Designing a minibinder against a bacterial SCP2 domain

The target is a bacterial SCP2 domain-containing protein, and the sequence used may be just one domain of it.

Target sequence: MIADIFASLDQHFQPQALQKPQSYYFSIDDQKKTVLLSPEGCRVEEGKTLENADCVCKTSAEFFLKVWNDCYQPSLSDFLTGRIKSNNPDMLKLFLRAFSK

Its site has a largely hydrophobic helical patch (Leu76, Phe79, Leu80, Pro89), a loop running from Gly82 to Asn87, and a neighbouring region of strands and loop carrying Tyr25, Ser27, Lys32, Lys48 and Lys58. The binder has 92 residues and reaches the site with helices 2, 3 and 4 and the loop after helix 3.

Starting binder: SLREIIRKAKEALEAAKEGDEEALDEVEAYFEEFAELLEDDEERYEKILKRYSKVMNKIDDEDGEDKYEDKVKFDEELLEELEEEVEEEENN

Predicted structure:
């Protein structure tokens, strides 16, 4: 389920949501994905292929599916309690908007 | 009040540092209360989010297991930043 979402990201990517290239690293339970977004497209790589992605996100598969499938917006309490972790919550919100979430 | 929530969270954190795992759950429940009081205050919300990001940038190992000690350390650093933000606002 997580792997399927990331495998189809390019089909839903809205490049108008971005003004510059941005890199993401997602650690979702056992799924590790590097995502490169730019106005030219979306590229997904397996594992950690960049040492210093612009935005890092760690969460559970359950929480990610809630965000992705149910359009749930992560709240401040979700971050403070650690249900979802990111060094750049604003960039994470941009990621979600780039896929209409 | 935010100050009272911070005080209670600090008491629970001390018990969690001594190994009381239920006290760690209490710390995080107080973080949830803290966030609820900020629901309508965008300026404070943004300041807290910046403090959170500061704590997160100190953490290097996103792929590591979530060990009890690592959770305690994260919550302790976060609580320190939340306390600083509350104190700054009272001094202004």
């Amino acid at each position: 389920m997580i792997a399927d979402i990331f495998a189809s990201l390019d089909q839903h990517f809205q490049p108008q949501a971005l003004q510059k290239p941005q890199s993401y690293y997602f650690s979702i339970d056992d799924q590790k994905k590097t995502v490169l977004l730019s106005p030219e497209g979306c590229r997904v790589e397996e594992g950690k292929t960049l040492e210093n992605a612009d935005c890092v996100c760690k969460t559970s598969a359950e929480f990610f599916l809630k965000v992705w499938n149910d359009c749930y917006q992560p709240s401040l309490s979700d971050f403070l309690t650690g249900r979802i972790k990111s060094n750049n919550p604003d960039m994470l919100k941009l990621f979600l908007r780039a896929f209409s979430k | 009040s935010l100050r009272e929530i911070i005080r209670k969270a600090k008491e629970a954190l001390e018990a969690a540092k001594e190994g009381d795992e239920e006290a760690l759950d209490e710390v995080e429940a107080y973080f949830e209360e803290f966030a609820e009081l900020l629901e309508d205050d965008e300026e404070r919300y943004e300041k807290i989010l910046k403090r959170y990001s500061k704590v997160m940038n100190k953490i290097d190992d996103e792929d590591g297991e979530d060990k009890y000690e690592d959770k305690v350390k994260f919550d302790e650093e976060l609580l320190e930043e939340l306390e600083e933000e509350v104190e700054e606002e009272e001094n202004n």

All structures and binding effects here are computed, and would need experiments to confirm them. Each candidate makes substitutions in the parent, the best binder so far, and is compared with it.

Candidate 1. What happens on changing serine 53 to valine? In helix 3, the serine only grazes target Asn87 and Pro89.

Result: Predicted binding is improved, and this becomes the parent. Val53 packs against Pro89, and binder Asp66 gains a salt bridge to target Lys58. A small hydrocarbon side chain probably suits the proline ring better than a hydroxyl does.

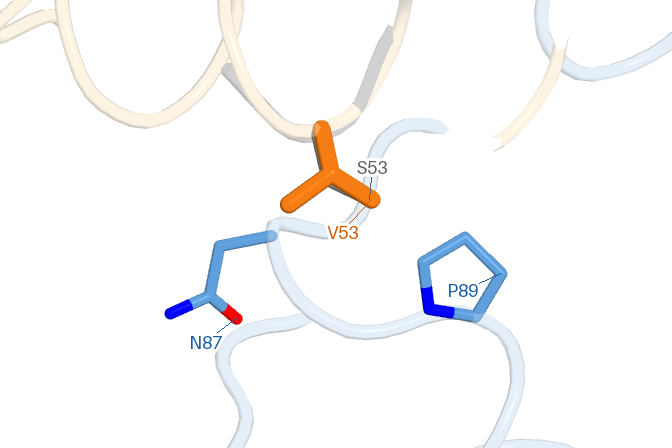
Serine 53 to valine near target Asn87 and Pro89, with the old side chain gray, the new one orange and target residues blue. Here and below, any dashes link polar atoms that lie close in one sampled model; the discussion ignores those that don't recur across predictions.

Candidate 2. What follows from valine 53 to asparagine with asparagine 57 to histidine? Both lie in helix 3, where Val53 rests on target Pro89 and Asn57 brushes target Asn87.

Result: Predicted affinity is much lower, so the parent stays. Asn53 hardly reaches Pro89 or Asn87, His57 finds no lasting partner, and binder Met56 loses its packing on Asn87. Giving up the nonpolar contact with the proline is a plausible cause, though the histidine may contribute.

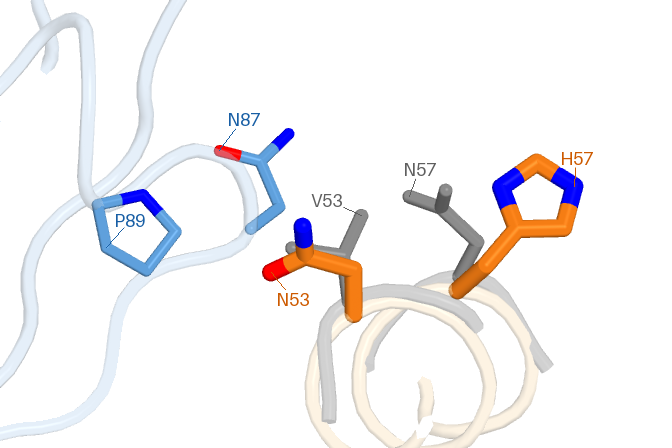
Valine 53 to asparagine and asparagine 57 to histidine, with target Asn87 and Pro89.

Candidate 3. How does the binder fare with phenylalanine 34 to glutamine, alanine 35 to leucine and glutamate 62 to lysine? In helix 2, Phe34 skims target Leu80 and Ala35 sits against target Leu76 and Ser77. In the loop, Glu62 pairs with target Lys48 and hydrogen bonds through its backbone to Lys58.

Result: The modelled interface deteriorates sharply, and the candidate is dropped. It cannot be placed reliably on the target, so its contacts are unknown. Leucine might crowd the helical patch, glutamine might loosen the binder's core, and lysine might be repelled by the target's lysines.

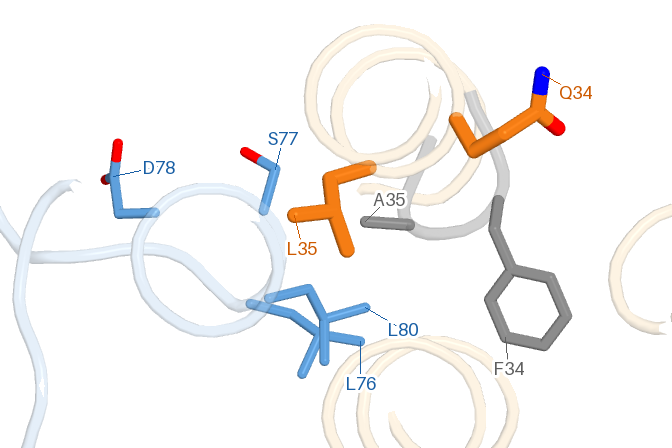
Alanine 35 to leucine and phenylalanine 34 to glutamine, laid onto the parent's pose beside target Leu76, Ser77, Asp78 and Leu80.

Candidate 4. What is the effect of phenylalanine 74 to methionine? This helix 4 residue makes only glancing contact with target Leu80.

Result: Predicted binding is essentially unchanged, and Phe74 stays. Met74 lies against target Lys85 and binder Phe31 reaches target Thr81, but the salt bridge from binder Asp66 to Lys58 goes. The gains and loss may offset each other.

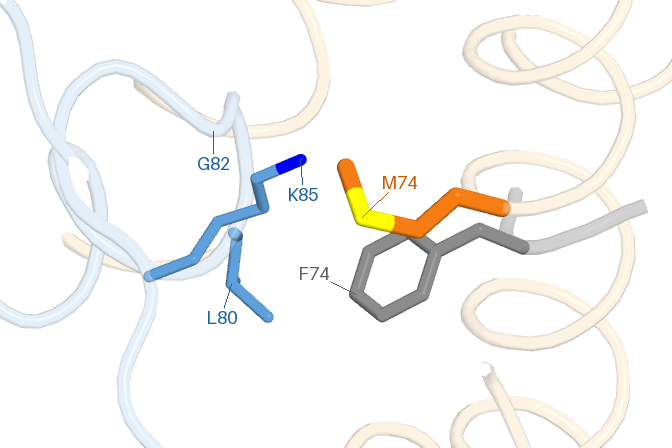
Phenylalanine 74 to methionine, with target Leu80, Gly82 and Lys85.

Candidate 5. What comes of leucine 78 to isoleucine? The leucine, in helix 4, packs against target Leu80.

Result: Predicted affinity increases, making this the new parent. Ile78 keeps the Leu80 contact, while binder Phe31 gains target Thr81, binder Phe74 meets target Gly82, and binder Asp66 pairs with target Lys85. The differently branched side chain may help its neighbours settle against the target.

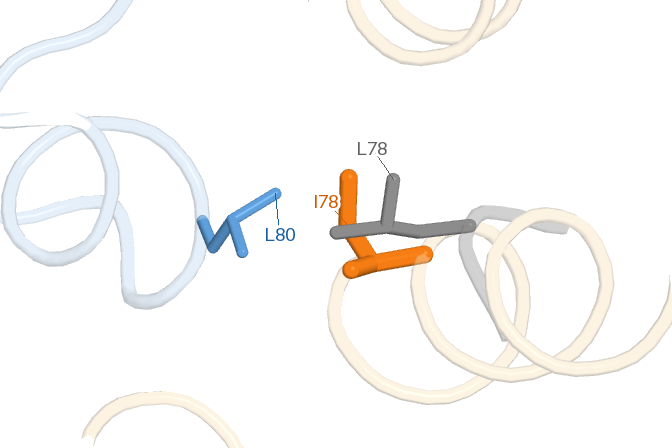
Leucine 78 to isoleucine beside target Leu80.

Candidate 6. What does glutamate 28 to leucine do? The glutamate, in helix 2, leans on target Thr81.

Result: Predicted affinity is about the same, and the parent is retained. Leu28 touches Thr81 too, suggesting that this contact does not depend on charge.

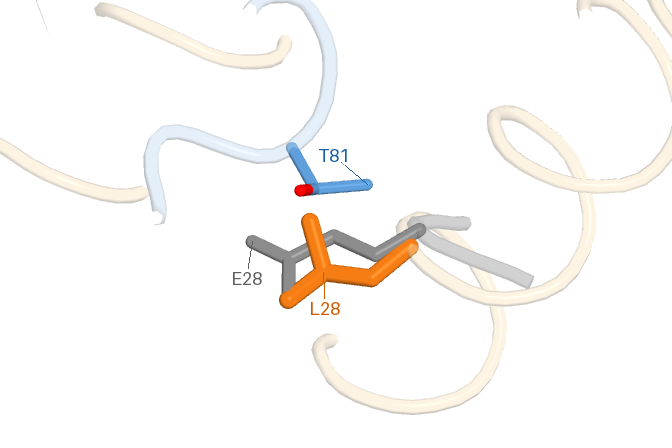
Glutamate 28 to leucine beside target Thr81.

Candidate 7. What happens with tyrosine 52 to glutamate, aspartate 61 to alanine and phenylalanine 74 to tyrosine? From helix 3, Tyr52 covers target Phe79 and Pro89 and hydrogen bonds to the Ser86 backbone. The loop's Asp61 pairs with target Lys58, and Phe74 rests on target Gly82 and Lys85.

Result: This is expected to be a weaker binder and is set aside. Glu52 keeps only Phe79, and Ala61 gives up the salt bridge. Tyr74 adds a hydrogen bond to the Phe79 backbone and packing on Thr81. Replacing an aromatic ring with a charge on the hydrophobic patch is probably costly, but the effects cannot be separated.

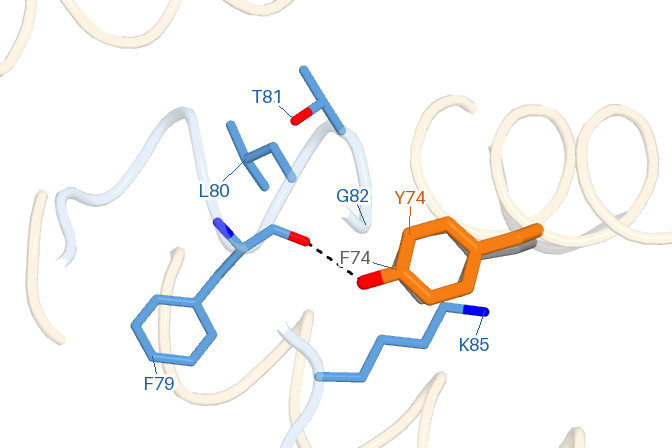
Phenylalanine 74 to tyrosine, with target Phe79, Leu80, Thr81, Gly82 and Lys85.

Candidate 8. How do methionine 56 to threonine and phenylalanine 74 to asparagine affect the interface? Met56 of helix 3 lies along target Lys85, Ser86 and Asn87, while Phe74 touches Gly82 and Lys85.

Result: Predicted binding is reduced, so neither is kept. Thr56 only grazes the target loop and Asn74 loses steady contact. Binder Ile59 moves against target Val56, Lys58 and Lys85, while binder Asp63 lets go of target Tyr25 and Lys32. The shorter, polar side chains probably cover the loop less well.

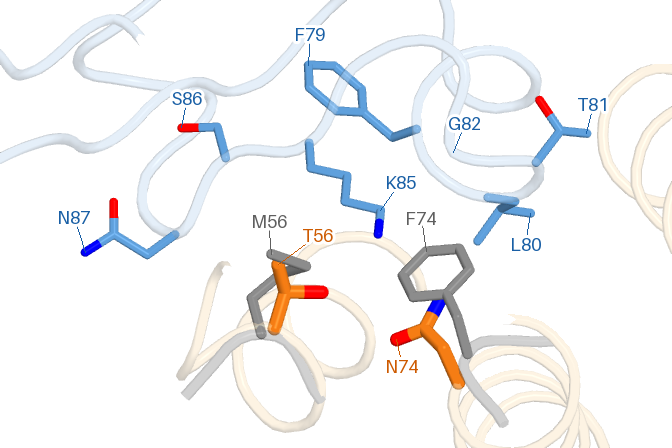
Methionine 56 to threonine and phenylalanine 74 to asparagine, with target Phe79 to Gly82 and Lys85 to Asn87.

Candidate 9. What about glutamate 28 to asparagine? The parent's glutamate again rests on target Thr81.

Result: There is no appreciable change in predicted binding, and Glu28 remains. Asn28 holds the same contact, while the binder's loop trades some partners for others. Acidic, nonpolar and neutral polar side chains all appear acceptable here.

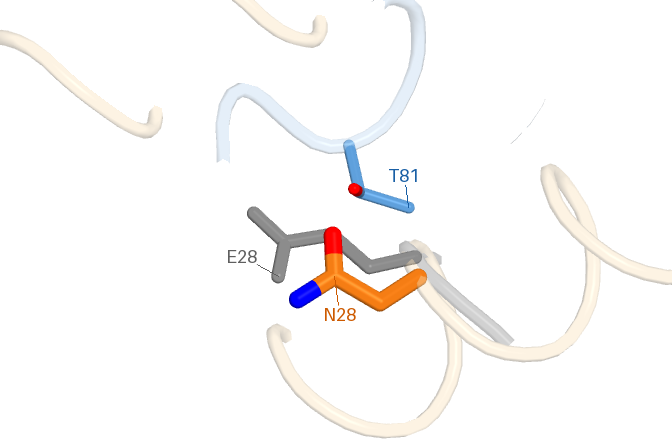
Glutamate 28 to asparagine beside target Thr81.

Candidate 10. What is the effect of glutamate 32 to lysine? In helix 2, the glutamate packs on target Ser77 and forms a salt bridge with target Arg83.

Result: Predicted affinity holds roughly level, so the parent stands. Lys32 of the binder keeps Ser77 but loses the salt bridge, and binder Ile48 gains target Leu80. The charge pair seems to add little, perhaps because water competes for it.

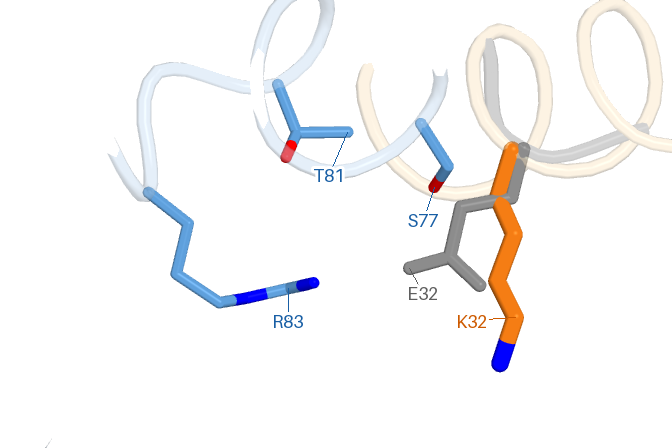
Glutamate 32 to lysine, with target Ser77, Thr81 and Arg83.

Candidate 11. What follows from glutamate 62 to valine with aspartate 75 to alanine? In this parent, Glu62 bonds to target Lys58 through its backbone, and Asp75 of helix 4 brushes target Leu80 and Thr81.

Result: The modelled interface improves, and both substitutions are carried forward. Val62 packs against Lys58, and Ala75 has no lasting contact. Binder Asp63 now forms a salt bridge with target Lys32 and binder Ile48 reaches Leu80, although binder Asp66 releases target Lys85. Valine may suit the lysine's hydrocarbon stem, or removing an acid near Leu80 may help.

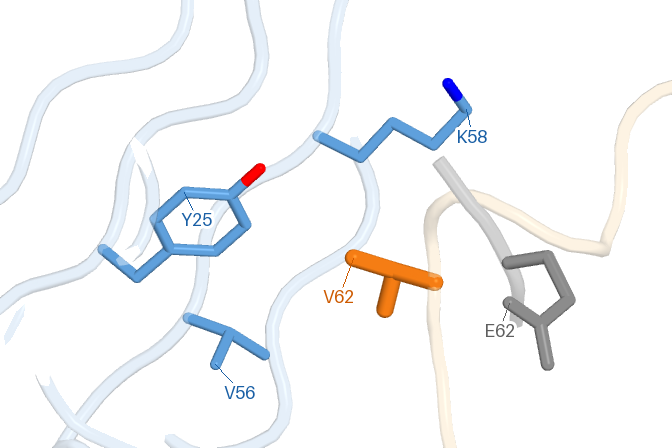
Glutamate 62 to valine, with target Tyr25, Val56 and Lys58.

Candidate 12. How does methionine 56 to phenylalanine fare? The methionine runs along target Lys85, Ser86 and Asn87.

Result: Predicted affinity decreases, and Met56 is retained. Phe56 keeps those contacts and adds target Val56, but binder Asp63 loses its bonds to target Ser27 and Lys32, pairing with Lys48 instead. The rigid ring may shift the binder's loop where flexible methionine accommodates it.

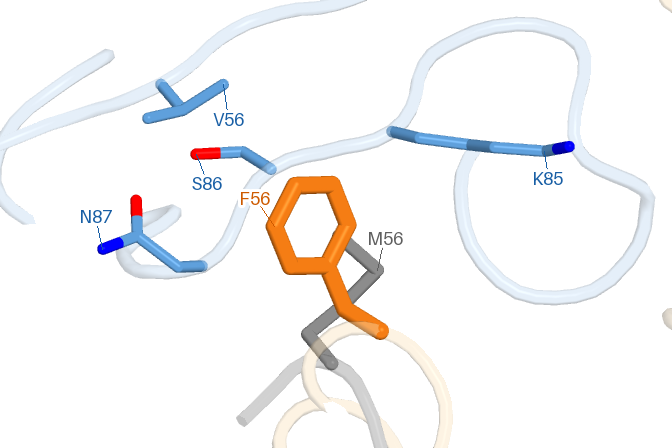
Methionine 56 to phenylalanine, with target Val56, Lys85, Ser86 and Asn87.

Candidate 13. What comes of arginine 44 to leucine, tyrosine 45 to alanine and glutamate 46 to arginine? Of these helix 3 residues, only Tyr45 steadily touches the target, at Leu76.

Result: The candidate is expected to be a stronger binder and becomes the parent. Arg46 forms a salt bridge with target Asp90, and binder Asp63 gains one with target Lys58. Leu44 stays clear of the target and Ala45 only skims Leu76. Removing an acid near Asp90 could help, but no single substitution can be credited.

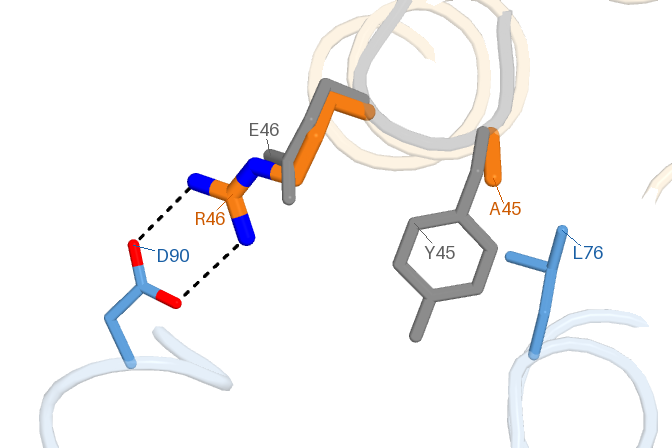
Tyrosine 45 to alanine and glutamate 46 to arginine, with target Leu76 and Asp90.

Candidate 14. What does glutamate 32 to tryptophan do? The glutamate still touches target Ser77 and pairs with Arg83.

Result: Predicted binding is effectively unchanged, and the substitution is not adopted. Trp32 spreads over target Ser77, Asp78, Thr81 and Arg83. Broader contact on this polar surface seems worth no more than the salt bridge it replaces.

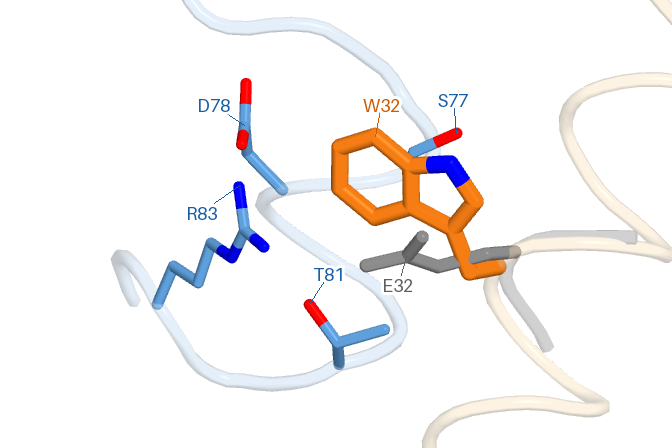
Glutamate 32 to tryptophan, with target Ser77, Asp78, Thr81 and Arg83.

Candidate 15. What happens with alanine 35 to asparagine, valine 53 to tyrosine and methionine 56 to tyrosine? Ala35 meets target Leu76 and Ser77, Val53 meets Pro89, and Met56 meets Lys85 through Asn87.

Result: Predicted binding is greatly reduced, leaving the parent in place. The tyrosines keep their predecessors' partners, but Asn35 loses Leu76. Binder Leu49 also comes off Pro89, and binder Tyr52 loses its hydrogen bond to the target's Ile84 backbone. Together, the bulkier side chains may disturb a close fit.

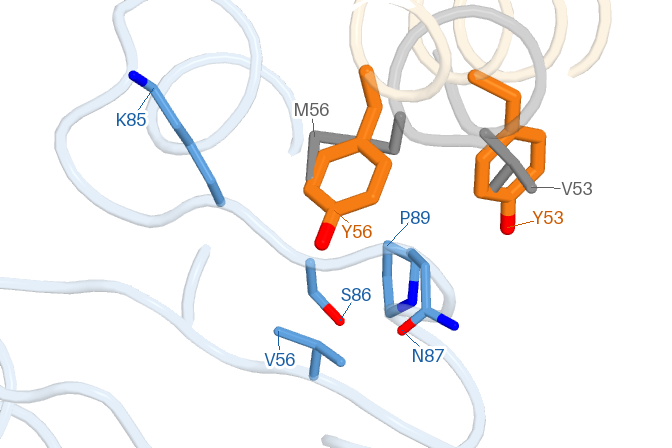
Methionine 56 to tyrosine and valine 53 to tyrosine, with target Val56, Lys85, Ser86, Asn87 and Pro89.

Candidate 16. What is the effect of phenylalanine 31 to leucine, aspartate 63 to proline and leucine 82 to phenylalanine? Phe31 of helix 2 covers target Leu80 and Thr81, and Leu82 of helix 4 also touches Leu80. The loop's Asp63 hydrogen bonds to target Tyr25 and Ser27 and pairs with Lys32 and Lys58.

Result: Predicted affinity is far lower, and the candidate is discarded. Leu31 scarcely reaches its partners, while Phe82 stays on Leu80. Pro63 packs against target Tyr25 and Val56 and has a backbone bond to Ser27, but cannot form salt bridges. Both the thinner packing and the lost polar network are plausible causes.

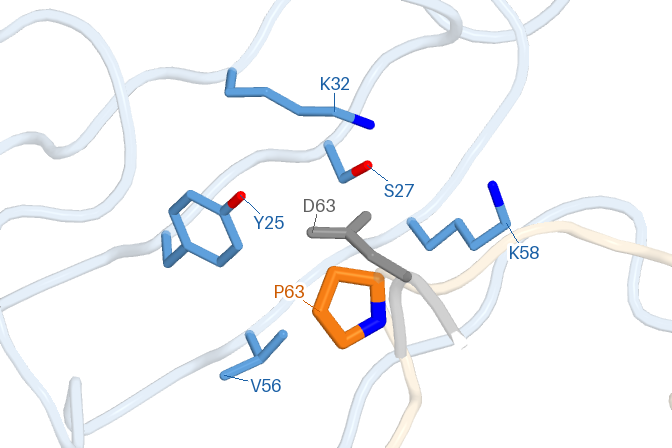
Aspartate 63 to proline, with target Tyr25, Ser27, Lys32, Val56 and Lys58.

Candidate 17. What follows from alanine 45 to methionine, arginine 46 to glutamate and isoleucine 48 to glutamine? Ala45 grazes target Leu76, Arg46 pairs with target Asp90, and Ile48, also in helix 3, packs on Leu76 and Leu80.

Result: The modelled interface deteriorates, so the parent is kept. Met45 packs on Leu76, but Gln48 loses Leu80 and Glu46 has no steady partner. An amide on the hydrophobic patch and an acid near Asp90 could each be unfavorable.

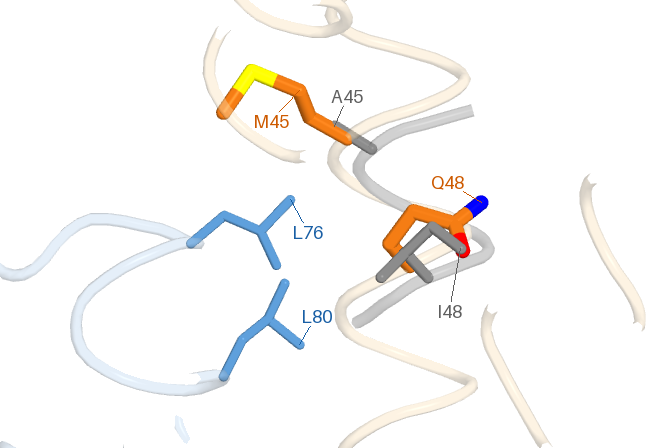
Isoleucine 48 to glutamine and alanine 45 to methionine, with target Leu76 and Leu80.

Candidate 18. How does arginine 46 to phenylalanine fare? The arginine forms a salt bridge with target Asp90.

Result: Predicted affinity is much the same, and Arg46 stays. Phe46 makes no lasting contact, and binder Asp63 loses its pairing with target Lys58. The Asp90 salt bridge therefore appears dispensable and is unlikely by itself to explain candidate 13.

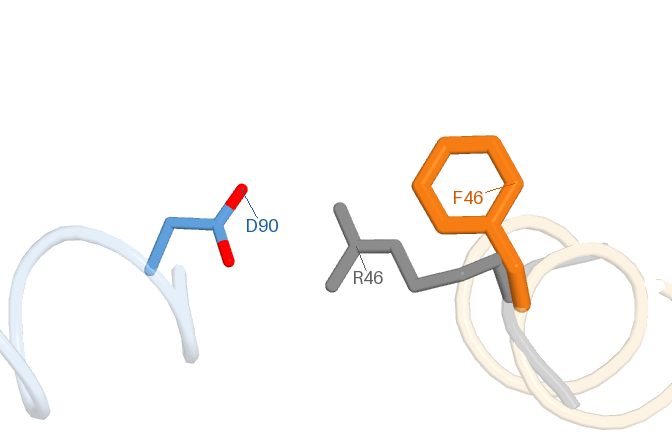
Arginine 46 to phenylalanine beside target Asp90.

The best design overall is candidate 13, which has a confidently modelled interface and is expected to be a much stronger binder than the start. It carries Leu44, Ala45, Arg46, Val53, Val62, Ala75 and Ile78.

Final binder: SLREIIRKAKEALEAAKEGDEEALDEVEAYFEEFAELLEDDEELARKILKRYVKVMNKIDDVDGEDKYEDKVKFAEEILEELEEEVEEEENN

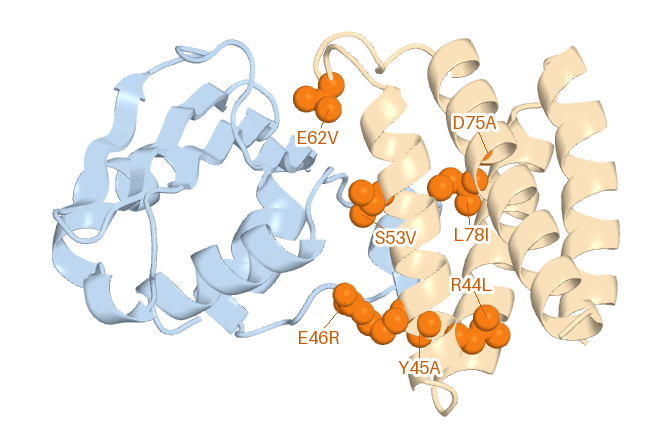
The final complex, with the target pale blue, the binder pale orange and side chains that differ from the start as orange spheres.

Against this target, the predictions favor close nonpolar packing on Leu76, Phe79, Leu80 and Pro89. The binder supplies it through Phe31, a small Ala35, Ile48, Leu49, Val53, Ile78 and Leu82, with Tyr52 adding hydrogen bonds to the target's Ile84 and Ser86 backbone. The evidence is clearest for valine at 53 and isoleucine at 78, each tested alone. Along the target's Lys85 to Asn87 loop, flexible methionine is preferred to phenylalanine at binder position 56, and phenylalanine or methionine serves at 74.

Facing the target's Lys32, Lys48 and Lys58, the favored binder loop is acidic, with Asp61, Asp66 and the well-connected Asp63 around a nonpolar Val62. Binder positions 28, 32 and 46 tolerate varied side chains. The predictions argue against an aromatic ring at 56 and, less firmly because these substitutions came in groups, against polar replacements on the hydrophobic patch, extra bulk at 35 or 53, lysine at 62 and loss of the aspartate at 63.